Designing a nanobody against a molybdopterin dinucleotide-binding domain-containing protein

Target sequence, from the Corynebacterium protein and possibly a single domain of it: MGLLSRARQLLGLGHTPLVDFPDRFEPLDVDKLEVHTAKLSPDTEEKMVIVTTSAAALDRIAAGGAVQLRREGERDVTFVPVEREAVPVLDPKLGWIIPITPATAKELAELPKGPGEHELSALHLGLIVE

Starting nanobody: QVQLVESGGGLAQAGGSLRLSCAASGRTSSINVMAWFRQPPGKEREFVAAGTWSGGSTYYADSVKGRFTISRDNAKNTVYLQMNSLKPEDTAVYYCAAATGWISTESEEYDYWGQGTQVTVSS

The predicted pose of the binder on its target:
């Protein structure tokens, strides 16, 4: 969080630091990449984003750099390191932008190896490893 | 059912400032994302800025970064757009929109819309 963001919060302007799309990122072609949306529970219209990909892609994301997953026929999914929790962003040119804190990256690094479904601490984010 | 009402539009000179408000009412508990779009004369509606009620996220169109700031007052169920350093190309009808889950720059991803407020920036 930069000094300007702290000053704005103190003045009551009430904005959170922007998740900037990174100038540099690791592009990674993957053979598994799907993004689905699902309700958080049957009783709400609130939804979450679920990313399906390979364990190798998650190892790259857990390393803490910016990683853009690519698969032909699918929207790009760019994982972006951030200092504070944020929701995903869908942009027509960039595809999905998924913010990942250091805590979430550590969470990813500690997941069991192999296939599985994971509900992450990140806001509105789920993960399926195939 | 959610109702969104914009206010604060009007006439400004280039270099000036305006603050737009969007008051939300009704069943707002499922709403997480509030966004601003605008429609310039003769052009398609375009994304301006978005934020969350939780305060965890903001996202801005490149054309407004550094000049516009989205903020919120959760006690009033109101989101604001502070517009500084206004340019004639900021002239548009500004719309408030609301959704669940994630921020999107696509208008089709928003379920609730206000009626719009005119902003006119003279040179």
């Amino acid at each position: 969080m930069g000094l300007l963001s702290r000053a704005r919060q103190l003045l009551g302007l009430g904005h959170t630091p922007l998740v900037d799309f990174p100038d540099r990122f690791e592009p990674l072609d993957v053979d598994k990449l799907e993004v689905h949306t699902a309700k958080l529970s049957p009783d709400t219209e609130e939804k979450m984003v679920i990313v399906t990909t390979s364990a190798a892609a998650l190892d790259r994301i857990a390393a803490g750099g910016a990683v853009q997953l690519r698969r032909e026929g699918e929207r790009d999914v760019t994982f972006v390191p951030v200092e504070r929790e944020a929701v995903p962003v869908l942009d027509p040119k960039l595809g999905w932008i998924i913010p990942i804190t250091p805590a979430t990256a550590k969470e990813l690094a500690e997941l069991p190896k192999g296939p599985g479904e994971h509900e992450l601490s990140a806001l509105h984010l789920g993960l399926i490893v195939e | 059912q959610v109702q969104l009402v914009e206010s604060g539009g009007g006439l400004a000179q280039a270099g000036g400032s305006l603050r737009l408000s969007c008051a939300a009412s009704g069943r707002t508990s499922s709403i997480n994302v509030m966004a601003w779009f605008r429609q310039p004369p003769g052009k398609e509606r375009e994304f301006v800025a978005a934020g969350t009620w939780s305060g965890g996220s903001t996202y801005y169109a490149d054309s407004v970064k550094g000049r516009f700031t989205i903020s919120r007052d959760n006690a009033k169920n109101t989101v604001y757009l502070q517009m500084n350093s206004l340019k004639p190309e900021d002239t548009a009808v500004y719309y408030c929109a609301a959704a669940t889950g994630w921020i999107s720059t696509e208008s089709e991803e928003y379920d609730y819309w206000g009626q719009g407020t005119q902003v006119t920036v003279s040179s």

The site is mostly loops, including target residues Gly14 to Val19, Glu45 to Lys47 and Val87 to Pro92, with strand residues such as Thr37, Val49 and Trp96. The nanobody meets it mainly through CDR2 and CDR3. Numbering runs sequentially along each chain and follows no antibody scheme. All structures and binding effects here are computed, not measured. Each round mutates the parent sequence, the best nanobody so far.

Round 1. Problem: What comes of valine in place of Thr100 and proline in place of Ile103? In CDR3, Thr100 hydrogen-bonds to target Glu45, and Ile103 pairs its backbone with target Pro88 and Leu90. Solution: The variant is predicted to bind far worse and has no reliable placement. Proline lacks a backbone NH, so it plausibly breaks the pairing, though losing the threonine hydroxyl may also matter.

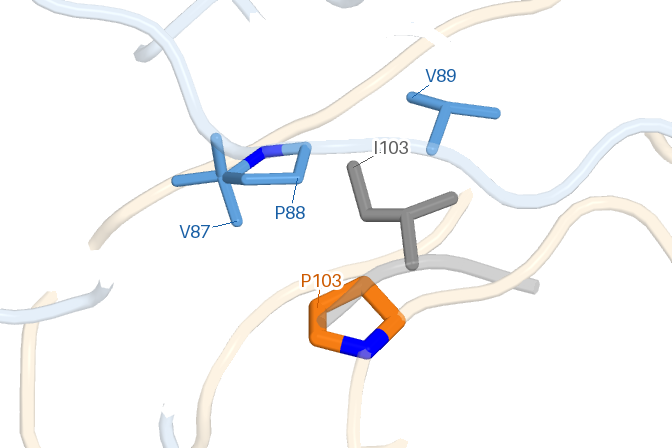
Proline (new, orange) in place of Ile103 (old, gray), beside target Val87, Pro88 and Val89 (blue). Only one of the repeated predictions is pictured each time, with dashes for its possible hydrogen bonds; the text follows the consensus of the predictions, so the two can differ.

Round 2. Problem: Trp102 lies against target Thr37, Lys47, Val49, Pro88 and Trp96, and binder Glu106 against target Pro92. What about aspartate in place of Trp102 and valine in place of Glu106? Solution: This comes out far behind in the prediction, without a trustworthy complex. A small, charged side chain probably cannot fill that largely hydrophobic pocket.

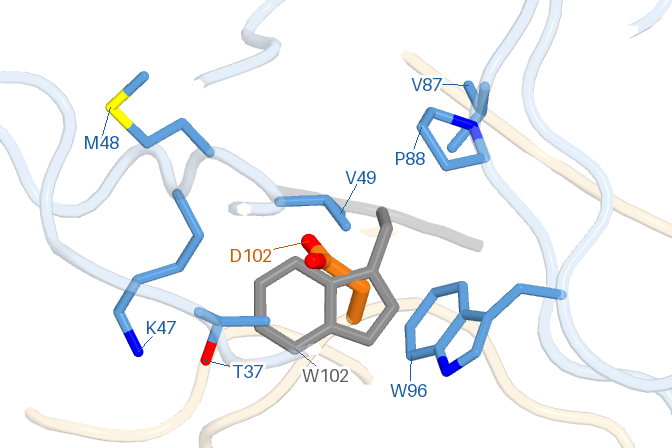
Aspartate in place of Trp102, near target Val49, Pro88 and Trp96.

Round 3. Problem: How does the binder fare with tyrosine in place of Gly56 and aspartate in place of Glu106? Gly56, in CDR2, grazes target Glu85 and Ala86, while the glutamate meets target Pro92. Solution: Predicted binding is far worse, and no dependable arrangement emerges. The loop may need glycine's flexibility, but the mutations cannot be separated.

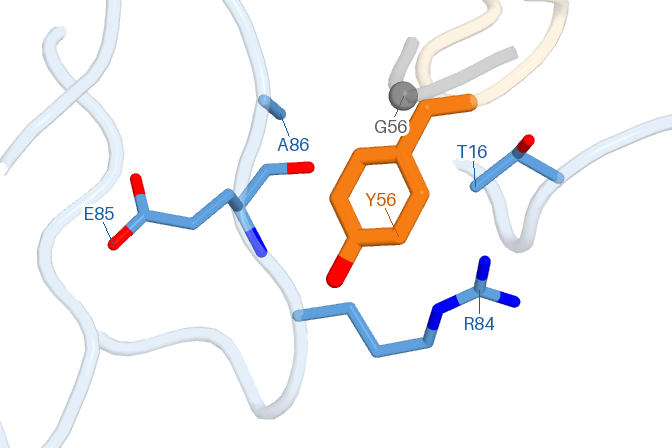
Tyrosine in place of Gly56, overlaid on the parent's pose near target Glu85 and Ala86.

Round 4. Problem: What of tryptophan in place of Gly55, which skims target Thr16, and arginine in place of Gly56, beside target Glu85 and Ala86? Solution: The pair falls far behind in the prediction and cannot be placed reliably. Bulky side chains may crowd or distort this CDR2 turn.

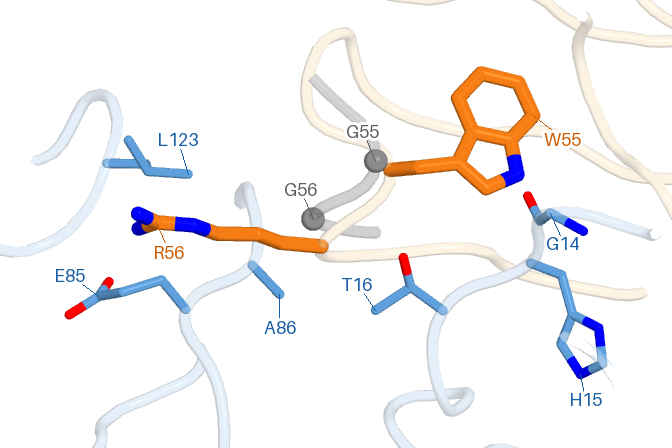
Tryptophan and arginine in place of Gly55 and Gly56, overlaid on the parent's pose near target Thr16 and Glu85.

Round 5. Problem: Tyr59 contacts target Val89 and Ile97 and hydrogen-bonds to Asp91, while binder Gly101 brushes target Lys47, Val87 and His124. What follows from histidine in place of Tyr59 and aspartate in place of Gly101? Solution: The variant is predicted to bind worse. Asp101 gains contacts with target Glu46 and Lys47, but His59 keeps only target Val89. Losing tyrosine's reach probably outweighs the gain.

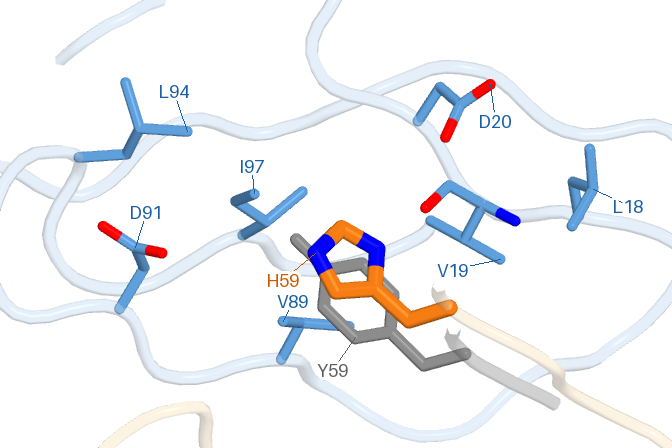
Histidine in place of Tyr59, near target Val89, Asp91 and Ile97.

Round 6. Problem: What happens with tyrosine in place of Thr58, which lightly touches target Thr16 to Val19, and methionine in place of the pocket residue Trp102? Solution: The design comes out far behind in the prediction, its placement uncertain. Flexible methionine may substitute poorly for a flat ring, or Tyr58 may crowd the target loop.

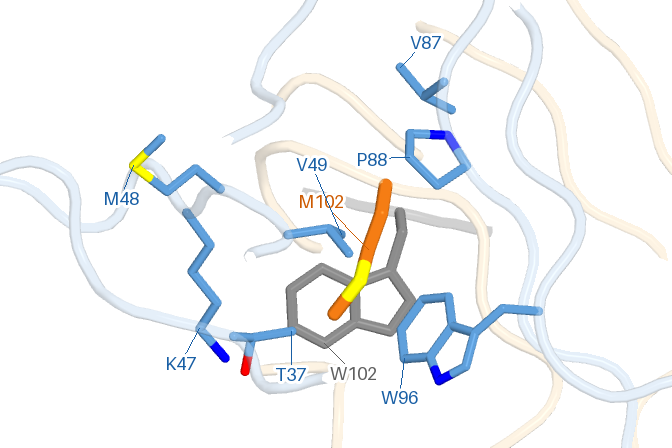
Methionine in place of Trp102, near target Thr37, Val49 and Trp96.

Round 7. Problem: What about valine in place of Ile103 and serine in place of Thr105? Ile103 rests on target Val87 and Val89, and both binder residues pair backbones with target Leu90. Solution: This is predicted to bind far better and becomes the parent sequence. Val103 keeps its pairing, while Ser105 moves to target Leu18. The whole binder shifts, giving up CDR2 contacts with target Ala86 and Val87 and reaching Thr44 and His124. Smaller side chains may permit a better seating.

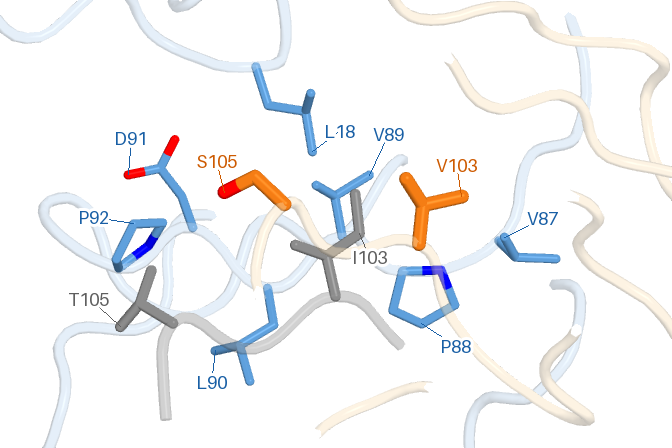
Valine and serine in place of Ile103 and Thr105, near target Leu18, Val89 and Leu90.

Round 8. Problem: Trp102 still occupies its pocket, and Ser105 touches target Leu18. What do phenylalanine in place of Trp102 and isoleucine in place of Ser105 do? Solution: They come out ahead in the prediction, and both carry forward. Phe102 keeps the same pocket partners. Ile105 restores backbone pairing with target Leu90 and lies against Leu90 and Pro92, and binder Glu106 gains a salt bridge to target Arg75. A smaller ring apparently suffices, and the added hydrophobic contact may help.

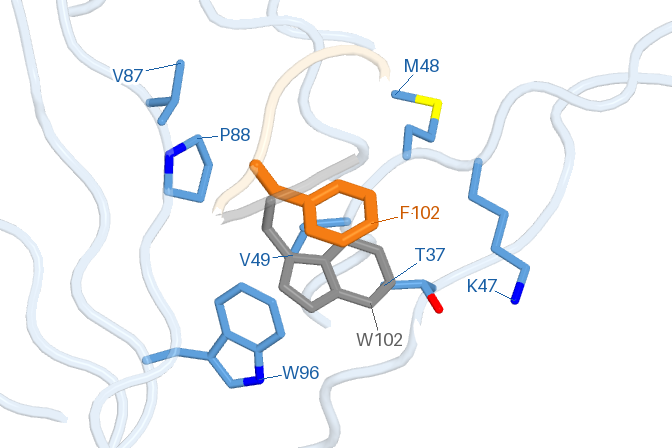
Phenylalanine in place of Trp102, near target Lys47, Val49 and Trp96.

Round 9. Problem: Ser54 and Ser57 make only glancing contact around target Glu85. What about phenylalanine in place of Ser54 and proline in place of Ser57? Solution: The prediction is about level, so the parent sequence stays. Phe54 meets target Glu85 and Val87, and Pro57 meets target Ala86, but Phe102 loses target Lys47. Gains and losses may cancel.

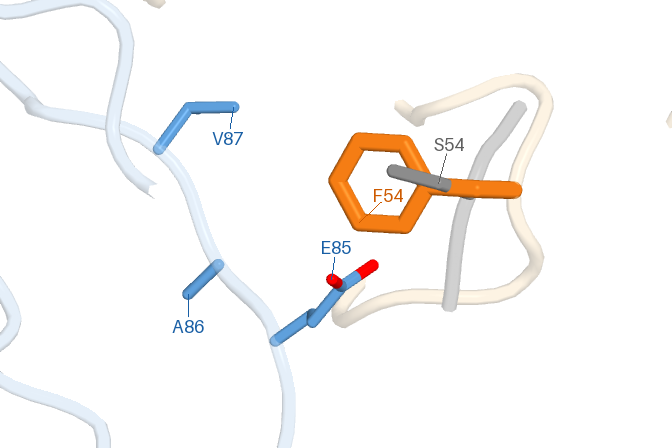
Phenylalanine in place of Ser54, near target Glu85 and Val87.

Round 10. Problem: What results from lysine in place of Ser30 and tyrosine in place of Ile105? Ser30, in CDR1, hydrogen-bonds to target Glu46, and Ile105 holds target Leu90 and Pro92. Solution: The variant is predicted to bind far worse. Lys30 touches target Glu46 without the bond, and Tyr105 trades target Leu90 for Leu18. The ring may disturb CDR3's seating.

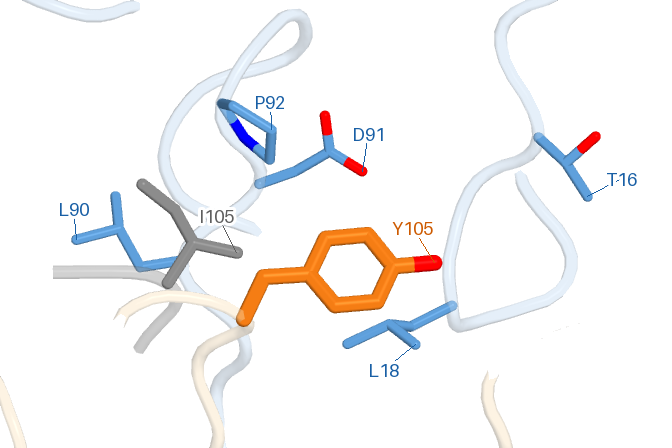
Tyrosine in place of Ile105, near target Leu18, Leu90 and Pro92.

Round 11. Problem: What of threonine in place of Ser30, bonded to target Glu46, and aspartate in place of Gly55, whose backbone now bonds to target Arg84? Solution: Predicted binding is essentially unchanged, and neither is kept. Thr30 has no steady contact and Asp55 only grazes target Glu85, suggesting that both lost bonds are dispensable.

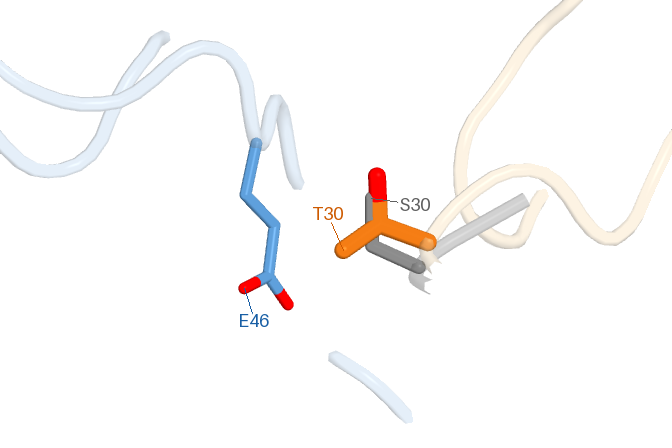
Threonine in place of Ser30, near target Glu46.

Round 12. Problem: How about methionine in place of Val33, which scarcely reaches target Val87, and glutamate in place of the pocket residue Phe102? Solution: The prediction puts this far behind, with no credible complex. Burying a charge where the ring sat is the likeliest cost, though methionine may contribute.

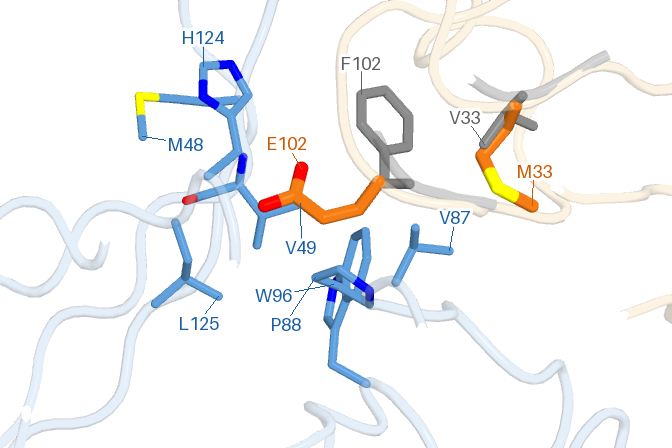
Methionine and glutamate in place of Val33 and Phe102, overlaid on the parent's pose near target Val87 and Trp96.

Round 13. Problem: Ser30 still bonds to target Glu46, and Ile105 to target Leu90. What comes of histidine in place of Ser30 and leucine in place of Ile105? Solution: The pair is predicted to bind far worse. His30 touches target Glu45 and Glu46 without bonding, and Leu105 leaves target Leu90 for Leu18, keeping Pro92. Shape, beyond hydrophobicity, may matter at position 105.

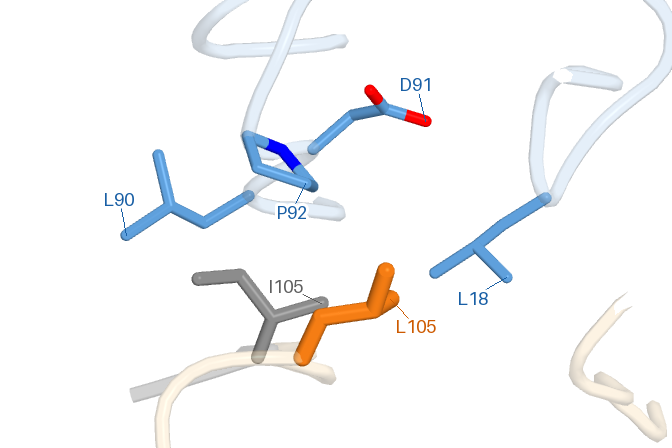
Leucine in place of Ile105, near target Leu18, Leu90 and Pro92.

Round 14. Problem: What about leucine in place of Asn32, which brushes target Val87, and alanine in place of Ser104, which rests on target Leu90? Solution: This comes out far behind in the prediction. Leu32 gains target Val87 and His124, but Ala104 and Ile105 both loosen from target Leu90. The new CDR1 contact may come at CDR3's expense.

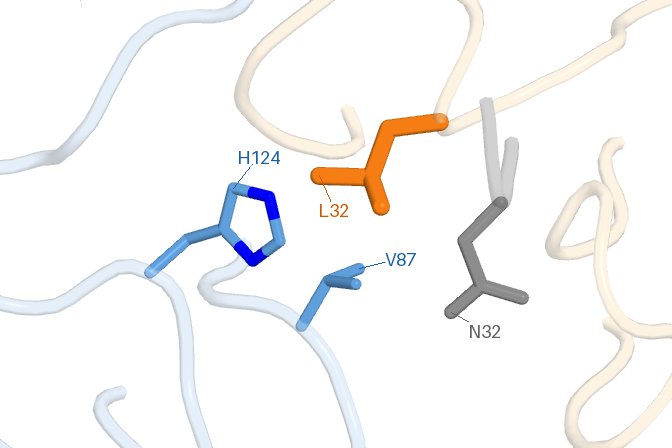
Leucine in place of Asn32, near target Val87 and His124.

Round 15. Problem: Gly101 just skims target Val87 and Pro88, and Tyr112 skims target Glu45. What follows from tyrosine in place of Gly101 and arginine in place of Tyr112? Solution: The variant is predicted to bind better and becomes the parent sequence. Tyr101 covers target Glu46, Met48 and His124. Target Glu46 also gains a salt bridge from binder Arg112 and a hydrogen bond from Thr100. Filling space and complementing charge may both help.

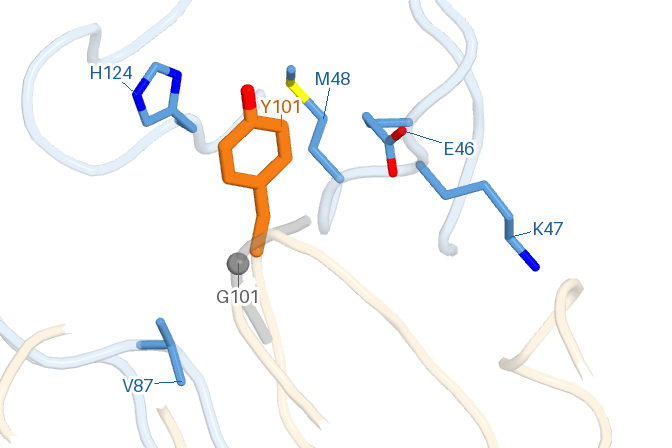
Tyrosine in place of Gly101, near target Glu46, Met48 and His124.

Round 16. Problem: What happens with tyrosine in place of Ile105, on target Leu90 and Pro92, and phenylalanine in place of Arg112, the partner of target Glu46? Solution: The design comes out behind in the prediction. Tyr105 keeps the backbone pairing this time and adds target Asp91, but Phe112 merely grazes target Glu45. The missing salt bridge is the likelier cause.

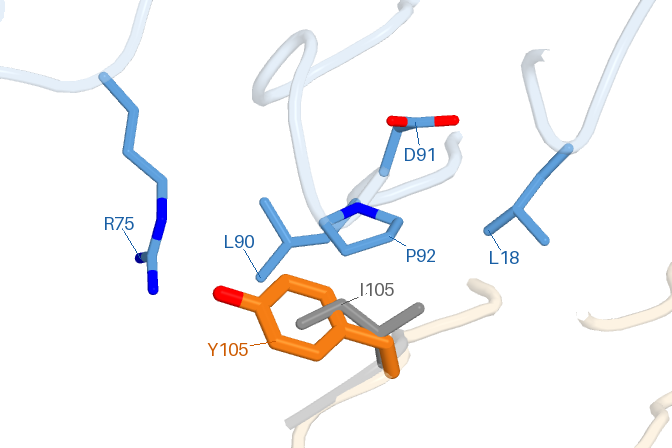
Tyrosine in place of Ile105, near target Leu90, Asp91 and Pro92.

Round 17. Problem: Val103 pairs with target Pro88 and Leu90, and Glu109 hydrogen-bonds to target Thr37 and Lys47. What does leucine in place of each do? Solution: Predicted binding is worse. Leu103 retains valine's contacts, while Leu109 exchanges its bonds for contact with target Trp96. Those lost bonds, or extra bulk at 103, may be responsible.

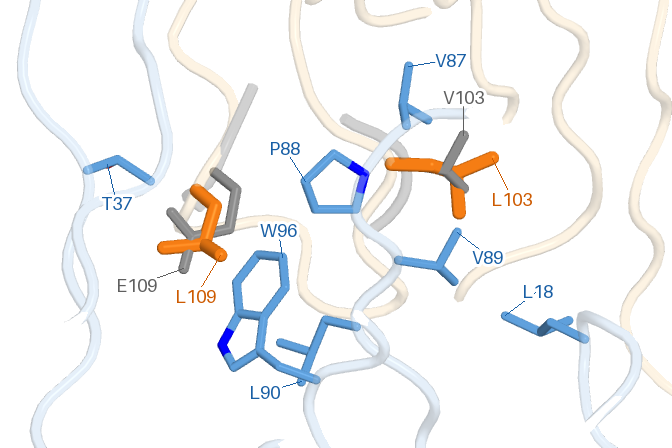
Leucines in place of Val103 and Glu109, near target Thr37, Val89 and Trp96.

Round 18. Problem: What of aspartate in place of Val103, which lies on target Val89, and tyrosine in place of Glu106, which bridges to target Arg75? Solution: The variant is predicted to bind far worse, with no reliable placement. Charge beside a hydrophobic patch and a lost salt bridge could each hurt.

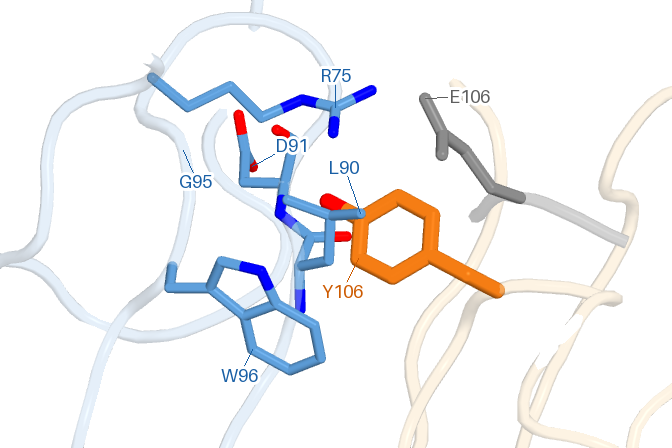
Tyrosine in place of Glu106, overlaid on the parent's pose near target Arg75 and Leu90.

The best design comes from round 15 and is predicted to bind far better than the start, with a confidently modelled interface. It carries the new residues Tyr101, Phe102, Val103, Ile105 and Arg112: QVQLVESGGGLAQAGGSLRLSCAASGRTSSINVMAWFRQPPGKEREFVAAGTWSGGSTYYADSVKGRFTISRDNAKNTVYLQMNSLKPEDTAVYYCAAATYFVSIESEEYDRWGQGTQVTVSS

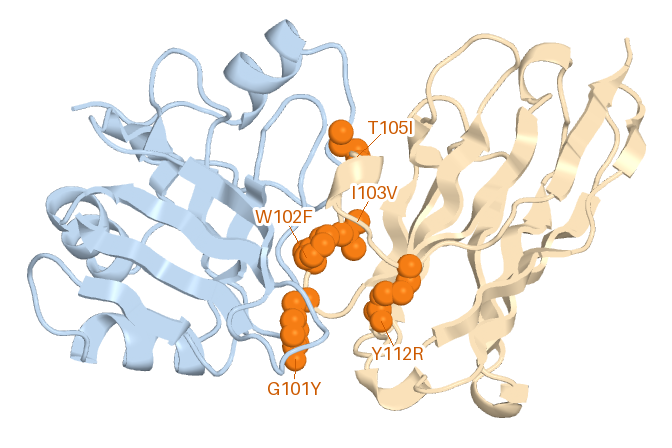
The final complex, target pale blue and binder pale orange, with mutated side chains as orange spheres.

What does this target want? The predictions favor a CDR3 whose backbone pairs with target Pro88 and Leu90, with compact valine at binder position 103 and isoleucine at 105. They favor an aromatic ring at 102 for the pocket around target Val49 and Trp96, and tyrosines at binder positions 59 and 101. Around this core they favor polar partners: binder Glu106 for target Arg75, Glu109 for target Thr37, and Arg112 for target Glu46.

The predictions disfavor variants with acidic residues at 102 or 103, proline at 103, leucine or tyrosine at 105, or bulk at 56, and extra contacts at the rim bring no assured gain. Because the mutations come in pairs, each single-position preference remains an inference.